# A nanobody interface on the addiction module toxin RelE

The binder covered a surface of RelE, an addiction module toxin from unclassified Acidobacteriota, where helices met neighbouring strands and loops and basic side chains lay among hydrophobic ones. All structures and binding effects described here were predicted by computation, not measured in a laboratory.

Target sequence: MSWTVSYTETAAKAIRKLDPQVKARVRAAIDALREDPHRGKSLQLTLKGLYSWRTGDWRILYRIEAQKIQILVITVGHRREVYDRIRELLK

Starting nanobody: EVQLAESGGGLVEPGGSLRLSCAASGRISSILAMGWGRQAPGKQRELVATISSGGGAIYVDSVKGRFTISRDNAKNTVYLQMNSLKPEDTAVYYCNALWVDEDYDFYYSWGQGTQVTVSS

Predicted starting complex, target first:
């Protein structure tokens, strides 16, 4: 079963701004999730439903929408930026 | 690495109260949230309550209004005040923490657990 991938406006903008080599790595990492979206780390307790997936210094935050067989990419960014965003969500 | 130590479990009659404590040590500054899960015999571990670094608390429906999670930042400790206890609350209660390492990888730590038994 192959999962579809959709992007929030924030995620799409972030991906468009990446250098070509980084963009290719991020796309490859997202493609790997289509085979099994549970490969990422679940942020279970406080951020129920969110997952974090890594490629190098980059992090991909996403949700698994099982009823739609869909991965929703919430944001993509450098590891510090994603960490800072998660900290803000937990304020 | 974050280490967690639970205390405060015990035997209590239905309708009674207990207060669980969980002290965190190690990489405490990297903790994003702490909370409690529980596991009854023959059942899967379920989440009970969580409190974020900003103080936001989340509870599962079965304990809302009866359990209160709180924290003491000076002591790096979280508490679970359990009131109006029911036999269904009997379980091993595990403290947990969401934290990050120096590479910004996310981890969960779980304590060893403390037994809570509610029986007449």
């Amino acid at each position: 079963m192959s999962w579809t991938v959709s992007y929030t406006e924030t995620a799409a903008k972030a991906i468009r701004k990446l250098d070509p080599q980084v963009k290719a790595r991020v796309r490859a990492a997202i493609d790997a999730l289509r085979e099994d979206p549970h490969r990422g780390k679940s942020l279970q307790l406080t951020l129920k439903g969110l997952y974090s997936w890594r490629t190098g210094d980059w992090r991909i935050l996403y949700r698994i929408e099982a009823q739609k067989i869909q991965i929703l990419v919430i944001t993509v960014g450098h590891r510090r930026e994603v960490y800072d965003r998660i900290r803000e969500l937990l304020k | 690495e974050v280490q967690l130590a639970e205390s405060g479990g015990g035997l209590v009659e239905p309708g009674g109260s207990l207060r669980l404590s969980c002290a965190a040590s190690g990489r405490i500054s990297s903790i994003l949230a702490m909370g409690w899960g529980r596991q009854a015999p023959g059942k899967q571990r379920e989440l009970v309550a969580t409190i974020s670094s900003g103080g936001g608390a989340i509870y599962v429906d079965s304990v809302k209004g009866r359990f209160t999670i709180s924290r003491d930042n000076a002591k790096n400790t979280v508490y679970l005040q359990m009131n109006s206890l029911k036999p269904e609350d009997t379980a091993v209660y595990y403290c947990n923490a969401l934290w990050v390492d120096e590479d910004y990888d996310f981890y969960y730590s779980w304590g060893q657990g403390t037994q809570v038994t509610v029986s007449s």

Numbering ran sequentially along each chain, without an antibody scheme. Every replacement was in the binder, and each mutant was made from and compared with the reference, the best design up to that point.

## CDR contacts around target Leu45, Arg59 and Tyr83

The p.Thr50Lys + p.Phe106Tyr mutant was predicted to enhance affinity. In CDR2, Thr50 had rested on target Leu45 and Thr46; lysine kept the Leu45 contact and hydrogen-bonded to its backbone. In CDR3, Tyr106 retained phenylalanine's backbone bond to target Lys41 and its packing on target Leu43, Ser52 and Ile86. Binder Tyr104 gained a backbone bond to target Arg59, while binder Asp105 lost its salt bridge there. Both replacements were carried forward, their contributions unresolved by this mutant.

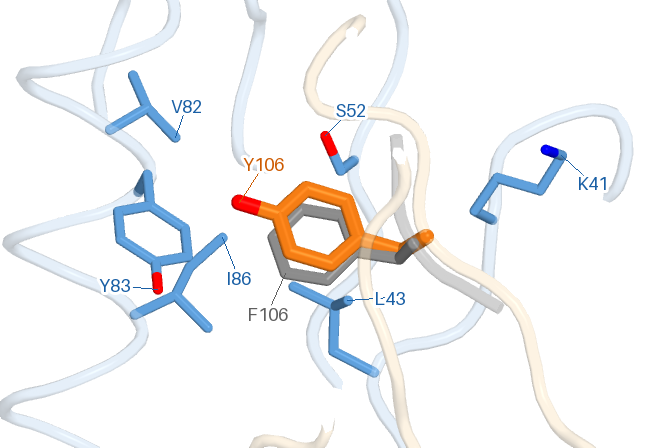
The p.Phe106Tyr site, with the old side chain gray, the new one orange and target residues, including Lys41, Leu43 and Ile86, blue. Here and below, any dashes link polar atoms that lie close in one sampled model; the text follows the consensus of the predictions, so the two can differ.

With p.Val100Ile in place, the target was predicted to be engaged better than by the reference. Both CDR3 side chains lay against target Tyr83, where isoleucine's extra carbon may have improved the fit. Binder Ser30 gained a hydrogen bond to Tyr83 and binder Leu32 reached target Ile86, although binder Tyr108 lost backbone bonds to target Gln44 and Leu45. Isoleucine was retained.

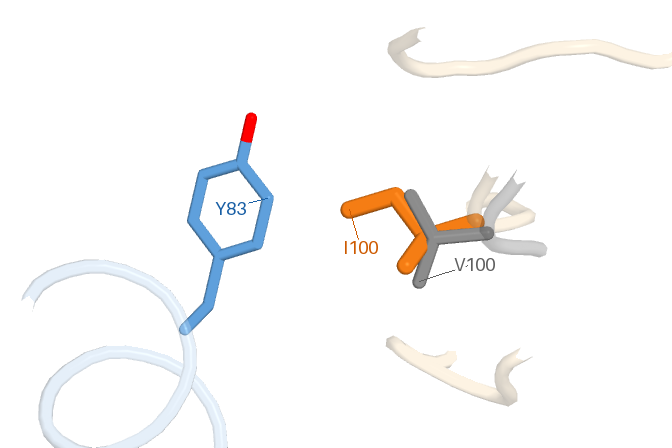
The p.Val100Ile site beside target Tyr83.

Following p.Ser30Gly + p.Asp103Asn, the complex showed improved predicted binding. Glycine in CDR1 gave up serine's bond to target Tyr83, while asparagine in CDR3 preserved aspartate's backbone bond to target Arg59. Binder Leu32 gained packing on target Arg87, and binder Lys50 lost its bond to target Leu45. These contacts did not clearly explain the gain. The mutant became the reference.

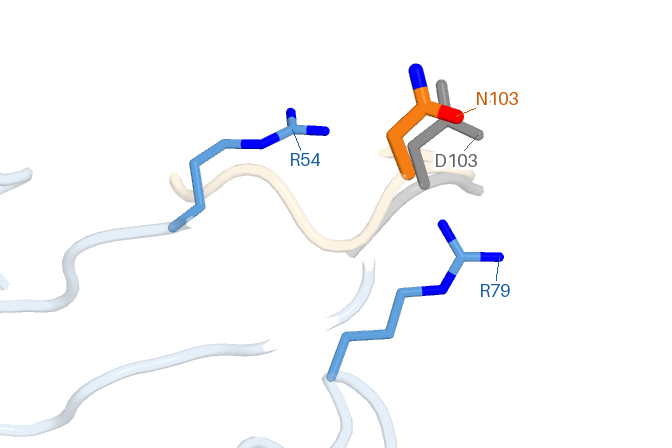
The p.Asp103Asn site with target Arg54 and Arg79.

## CDR2 at target Leu90

The p.Ser52Leu + p.Ser53Pro mutant was predicted to reduce affinity sharply. Binder Ser52 had packed on target Leu90 and hydrogen-bonded to its backbone, whereas binder Ser53 only grazed target Arg87. The mutant could not be placed reliably, perhaps because a lost hydroxyl was compounded by proline constraining the loop.

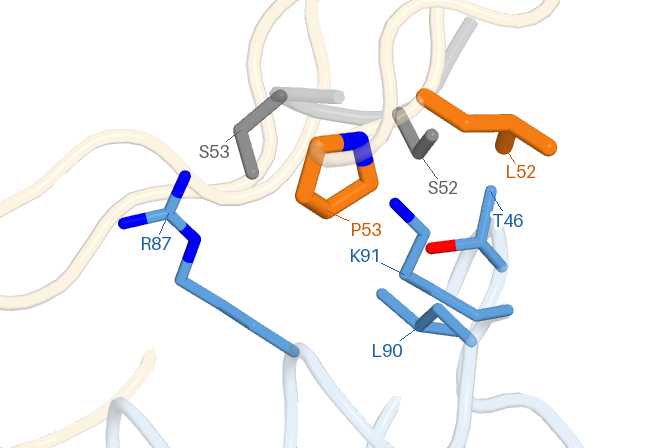
The p.Ser52Leu + p.Ser53Pro sites with target Thr46, Arg87, Leu90 and Lys91.

With p.Ser52Leu alone, modelled engagement was worse than for the reference. Leucine packed on target Thr46 and Leu90 but could not supply serine's hydrogen bond, and binder Leu47, Lys50 and Ile58 all lost contact with target Leu47. Added bulk apparently did not repay these losses.

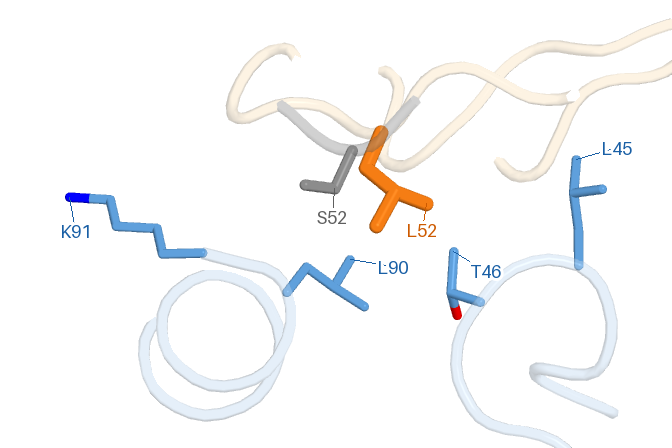
The p.Ser52Leu site with target Leu45, Thr46, Leu90 and Lys91.

## Contacts along target Lys41 to Leu47 and Arg79 to Lys91

Following p.Gly35Gln + p.Tyr108His, predicted binding was impaired. Glutamine in CDR1 packed on target Leu45, which glycine had hardly reached. In CDR3, Tyr108 had lain against target Gln44 and Leu45, but the smaller histidine only skimmed that stretch, a plausible though unisolated cause.

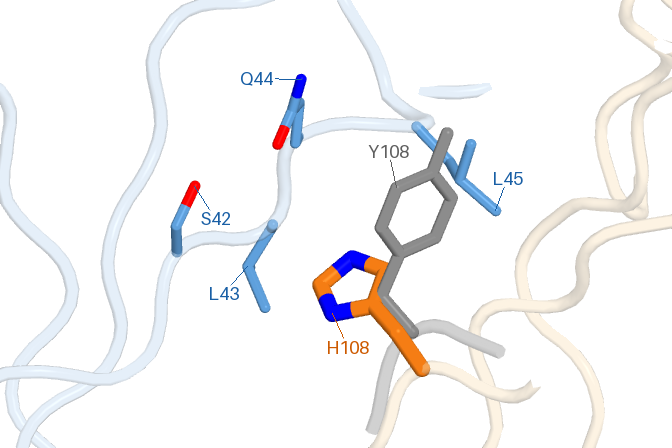
The p.Tyr108His site with target Ser42, Leu43, Gln44 and Leu45.

The p.Tyr106Phe + p.Tyr108Pro mutant was strongly affinity-reducing in the model. In the reference, binder Tyr106 packed on target Leu43, Ser52, Tyr83 and Ile86, and binder Tyr108 on target Gln44 and Leu45. No dependable complex emerged, so the effects of removing a hydroxyl and exchanging an aromatic ring for proline could not be separated.

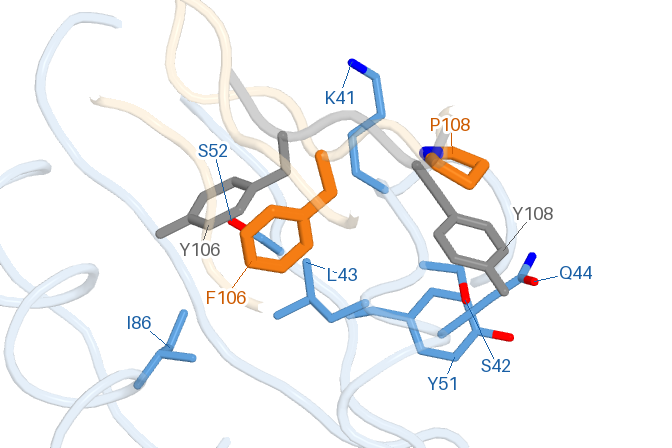
The p.Tyr106Phe + p.Tyr108Pro mutant laid onto the reference pose, with target Lys41, Leu43, Gln44 and Ile86.

With p.Glu102Tyr + p.Tyr108Glu in place, the target was expected to be engaged far worse. CDR3 position 102 made only glancing contact with target Arg79 as either residue. Glutamate at 108 lost the packing on target Gln44 and scarcely met Leu45, suggesting that a charged side chain covered this patch poorly. Packing on target Leu47 also disappeared.

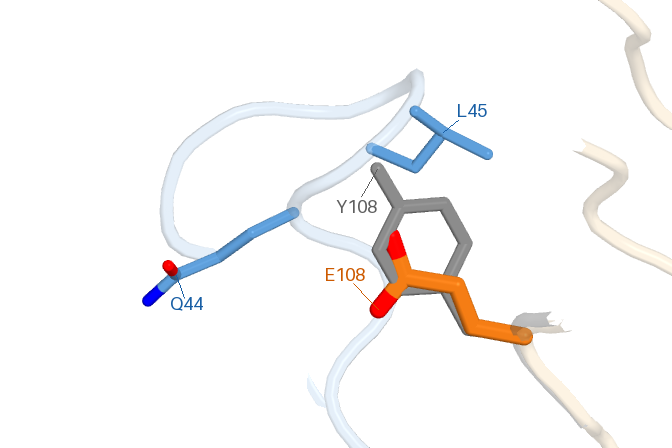
The p.Tyr108Glu site with target Gln44 and Leu45.

Following p.Leu32Val + p.Glu102Tyr, computed binding was severely impaired. Leu32 in CDR1 had spanned target Tyr83, Ile86, Arg87 and Leu90, while binder Glu102 was peripheral. The mutant's orientation was uncertain; valine may have been too short for this helical face, but it was not tested alone.

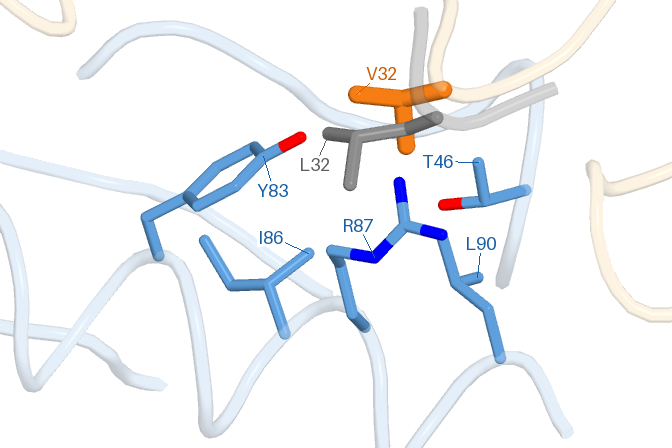
The p.Leu32Val site with target Tyr83, Ile86, Arg87 and Leu90.

On its own, p.Tyr106Phe was predicted to reduce affinity greatly. Phenylalanine kept the backbone bond to target Lys41 and most of the packing, but lost contact with target Tyr83, and binder Tyr104 lost its backbone bond to target Arg59. The hydroxyl therefore appeared to help seat CDR3, although no hydrogen bond of its own was identified. This suggested that Tyr106 had contributed to the first mutant's gain.

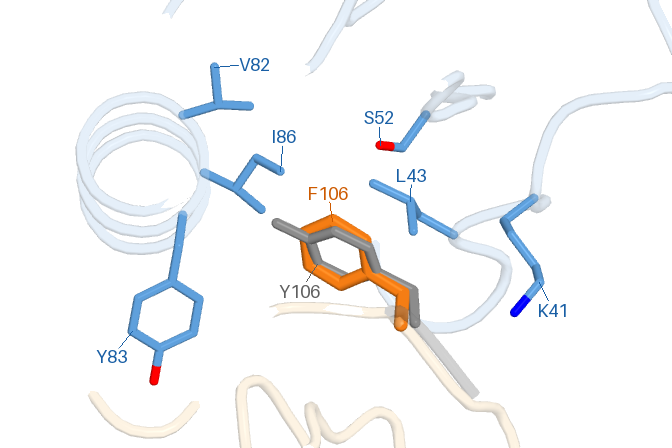
The p.Tyr106Phe site with target Lys41, Leu43, Ser52, Tyr83 and Ile86.

With p.Gly54Trp + p.Tyr108Gln in place, predicted engagement was far poorer. Tryptophan in CDR2 reached target Arg87, Leu90 and Lys91, where glycine had only brushed Lys91. Glutamine traded tyrosine's packing for a hydrogen bond to the backbone of target Ser42, and binder Leu32 lost target Ile86 and Arg87. The new contacts seemed to come at the expense of established ones.

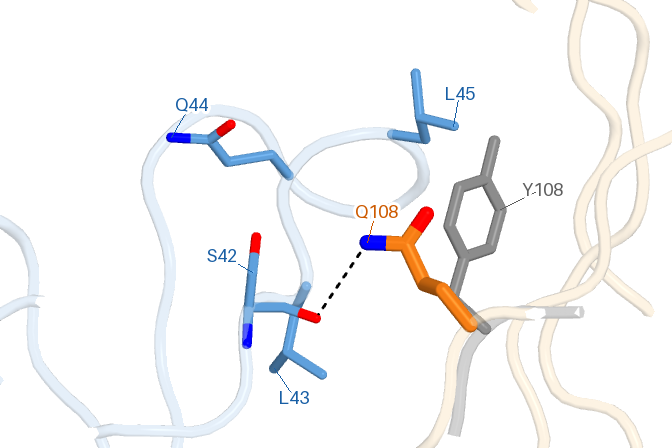
The p.Tyr108Gln site with target Ser42, Leu43, Gln44 and Leu45.

Following p.Ser52Gly, the modelled complex showed impaired binding. Glycine lacked serine's hydrogen bond to target Leu90 and hardly contacted it. Since both a larger and a smaller residue fared worse, the hydroxyl was probably what suited this position.

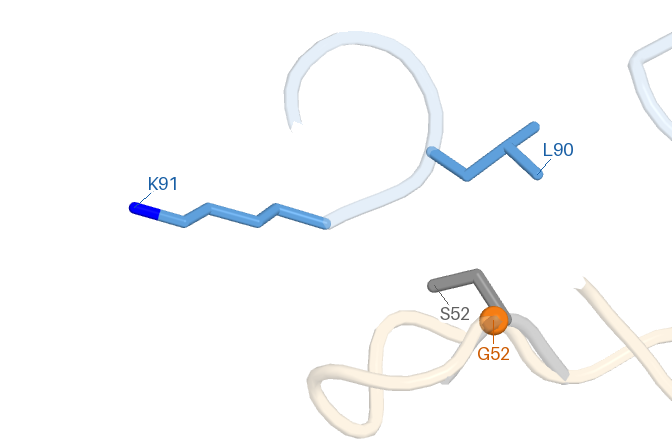
The p.Ser52Gly site with target Leu90 and Lys91.

## The CDR3 aromatic residues and neighbouring loops

The p.Tyr104Val + p.Tyr106Val mutant was predicted to be strongly affinity-reducing. Binder Tyr104 had packed on target Arg79, Arg80 and Tyr83 and hydrogen-bonded to Arg80 and, through backbone, Arg59. No credible binding mode was found, probably because valines could not cover the surfaces occupied by this ring and that of binder Tyr106.

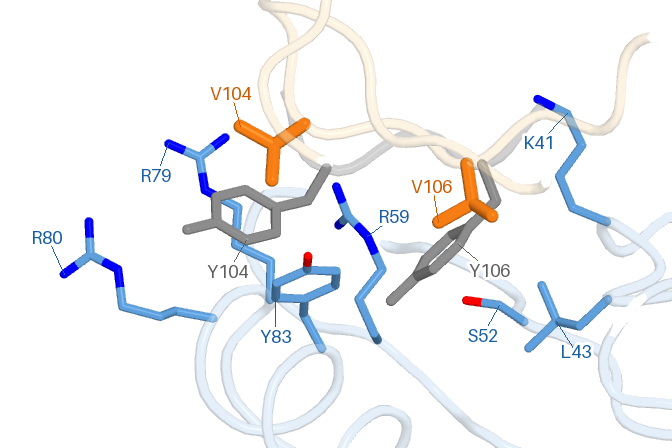
The p.Tyr104Val + p.Tyr106Val mutant laid onto the reference pose, with target Leu43, Arg59, Arg79, Arg80 and Tyr83.

With p.Tyr108Trp in place, the target was predicted to be engaged far worse. Tryptophan kept target Leu45 and bonded to the backbone of target Ser42, but lost Gln44. Binder Ala33 parted from target Leu45, and binder Leu47 and Lys50 from target Leu47. Aromatic character alone thus seemed insufficient, and the larger ring may have displaced neighbouring contacts.

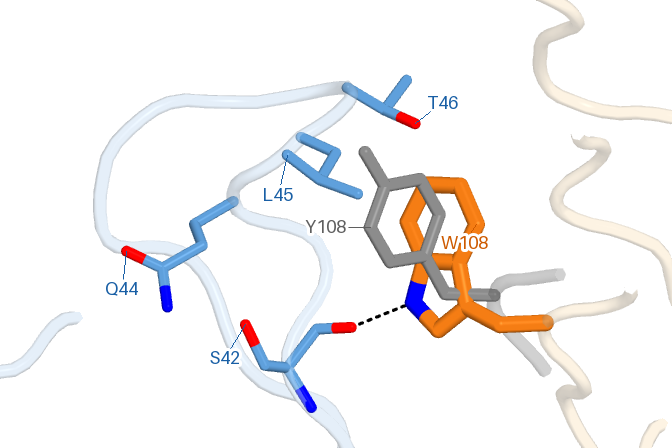
The p.Tyr108Trp site with target Ser42, Gln44, Leu45 and Thr46.

Following p.Ile100Met + p.Tyr104Glu, predicted binding was greatly impaired. Both original residues had packed on target Tyr83, and the mutant could not be positioned with confidence. Glutamate's charge might have suited the nearby target arginines, but the pair replaced a branched side chain and a ring with flexible chains; either change could have been responsible.

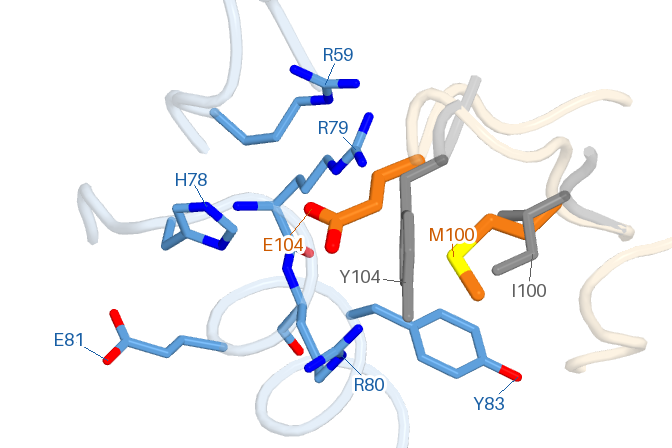
The p.Ile100Met + p.Tyr104Glu mutant laid onto the reference pose, with target Arg59, Arg79, Arg80 and Tyr83.

The p.Lys50Thr + p.Tyr106Phe mutant, which restored both starting residues, sharply reduced computed affinity. Threonine kept lysine's contact with target Leu47 and added Leu45. Phenylalanine again lost target Tyr83, and binder Tyr104 its bond to target Arg59. Because p.Tyr106Phe alone had caused a large decline, the value of Lys50 remained unresolved.

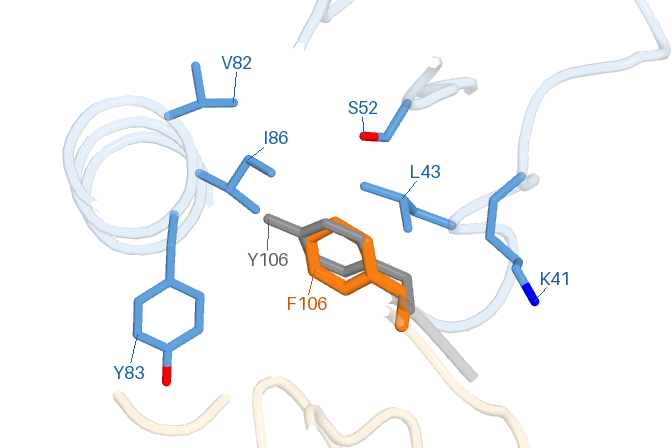
The p.Tyr106Phe site with target Leu43, Ser52, Tyr83 and Ile86.

With p.Leu32Asn + p.Tyr108Trp in place, modelled engagement was far worse than for the reference. No trustworthy arrangement was obtained. Polar asparagine plausibly matched target Ile86 and Leu90 less well than leucine had, but tryptophan at 108 had already been damaging alone.

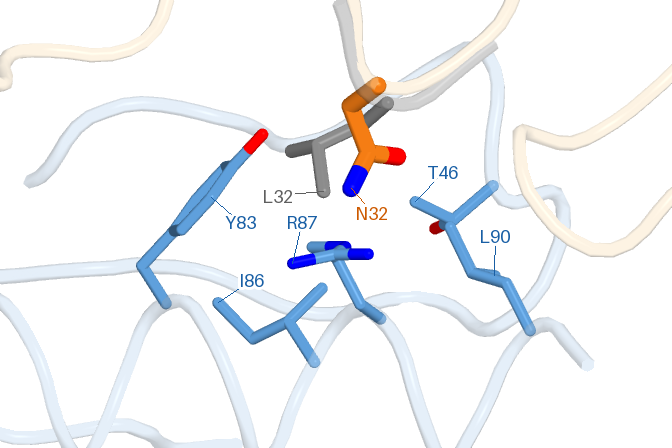
The p.Leu32Asn site laid onto the reference pose, with target Tyr83, Ile86, Arg87 and Leu90.

## The interface as a whole

The best design carried p.Ser30Gly + p.Thr50Lys + p.Val100Ile + p.Asp103Asn + p.Phe106Tyr. It was predicted to bind far better than the starting nanobody, with a confidently modelled interface.

Final nanobody: EVQLAESGGGLVEPGGSLRLSCAASGRISGILAMGWGRQAPGKQRELVAKISSGGGAIYVDSVKGRFTISRDNAKNTVYLQMNSLKPEDTAVYYCNALWIDENYDYYYSWGQGTQVTVSS

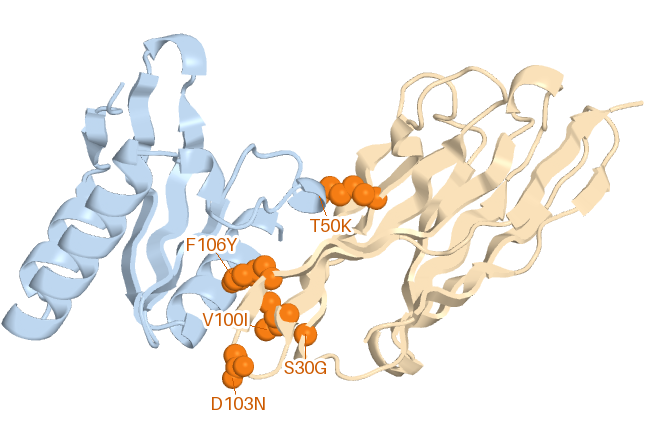
The final complex, with the target pale blue, the binder pale orange and side chains differing from the start as orange spheres.

The predictions favored hydrophobic and aromatic cover of the target, supported by specific polar contacts. Single replacements supported isoleucine over valine at binder position 100 against target Tyr83, serine at 52 for the backbone of target Leu90, tyrosine over phenylalanine at 106 between target Leu43 and Tyr83, and tyrosine over tryptophan at 108 on target Gln44 and Leu45.

Paired replacements less directly favored binder Leu32 against the target helix from Tyr83 to Leu90, and binder Tyr104 against target Arg79 and Arg80. Binder Asp105, never varied, formed salt bridges with target Arg54 and Arg59. Changes to avoid, according to the models, were removing the hydroxyl at binder position 52 or 106, shortening Leu32 or making it polar, and replacing the CDR3 tyrosines, even when the substitute offered a new hydrogen bond.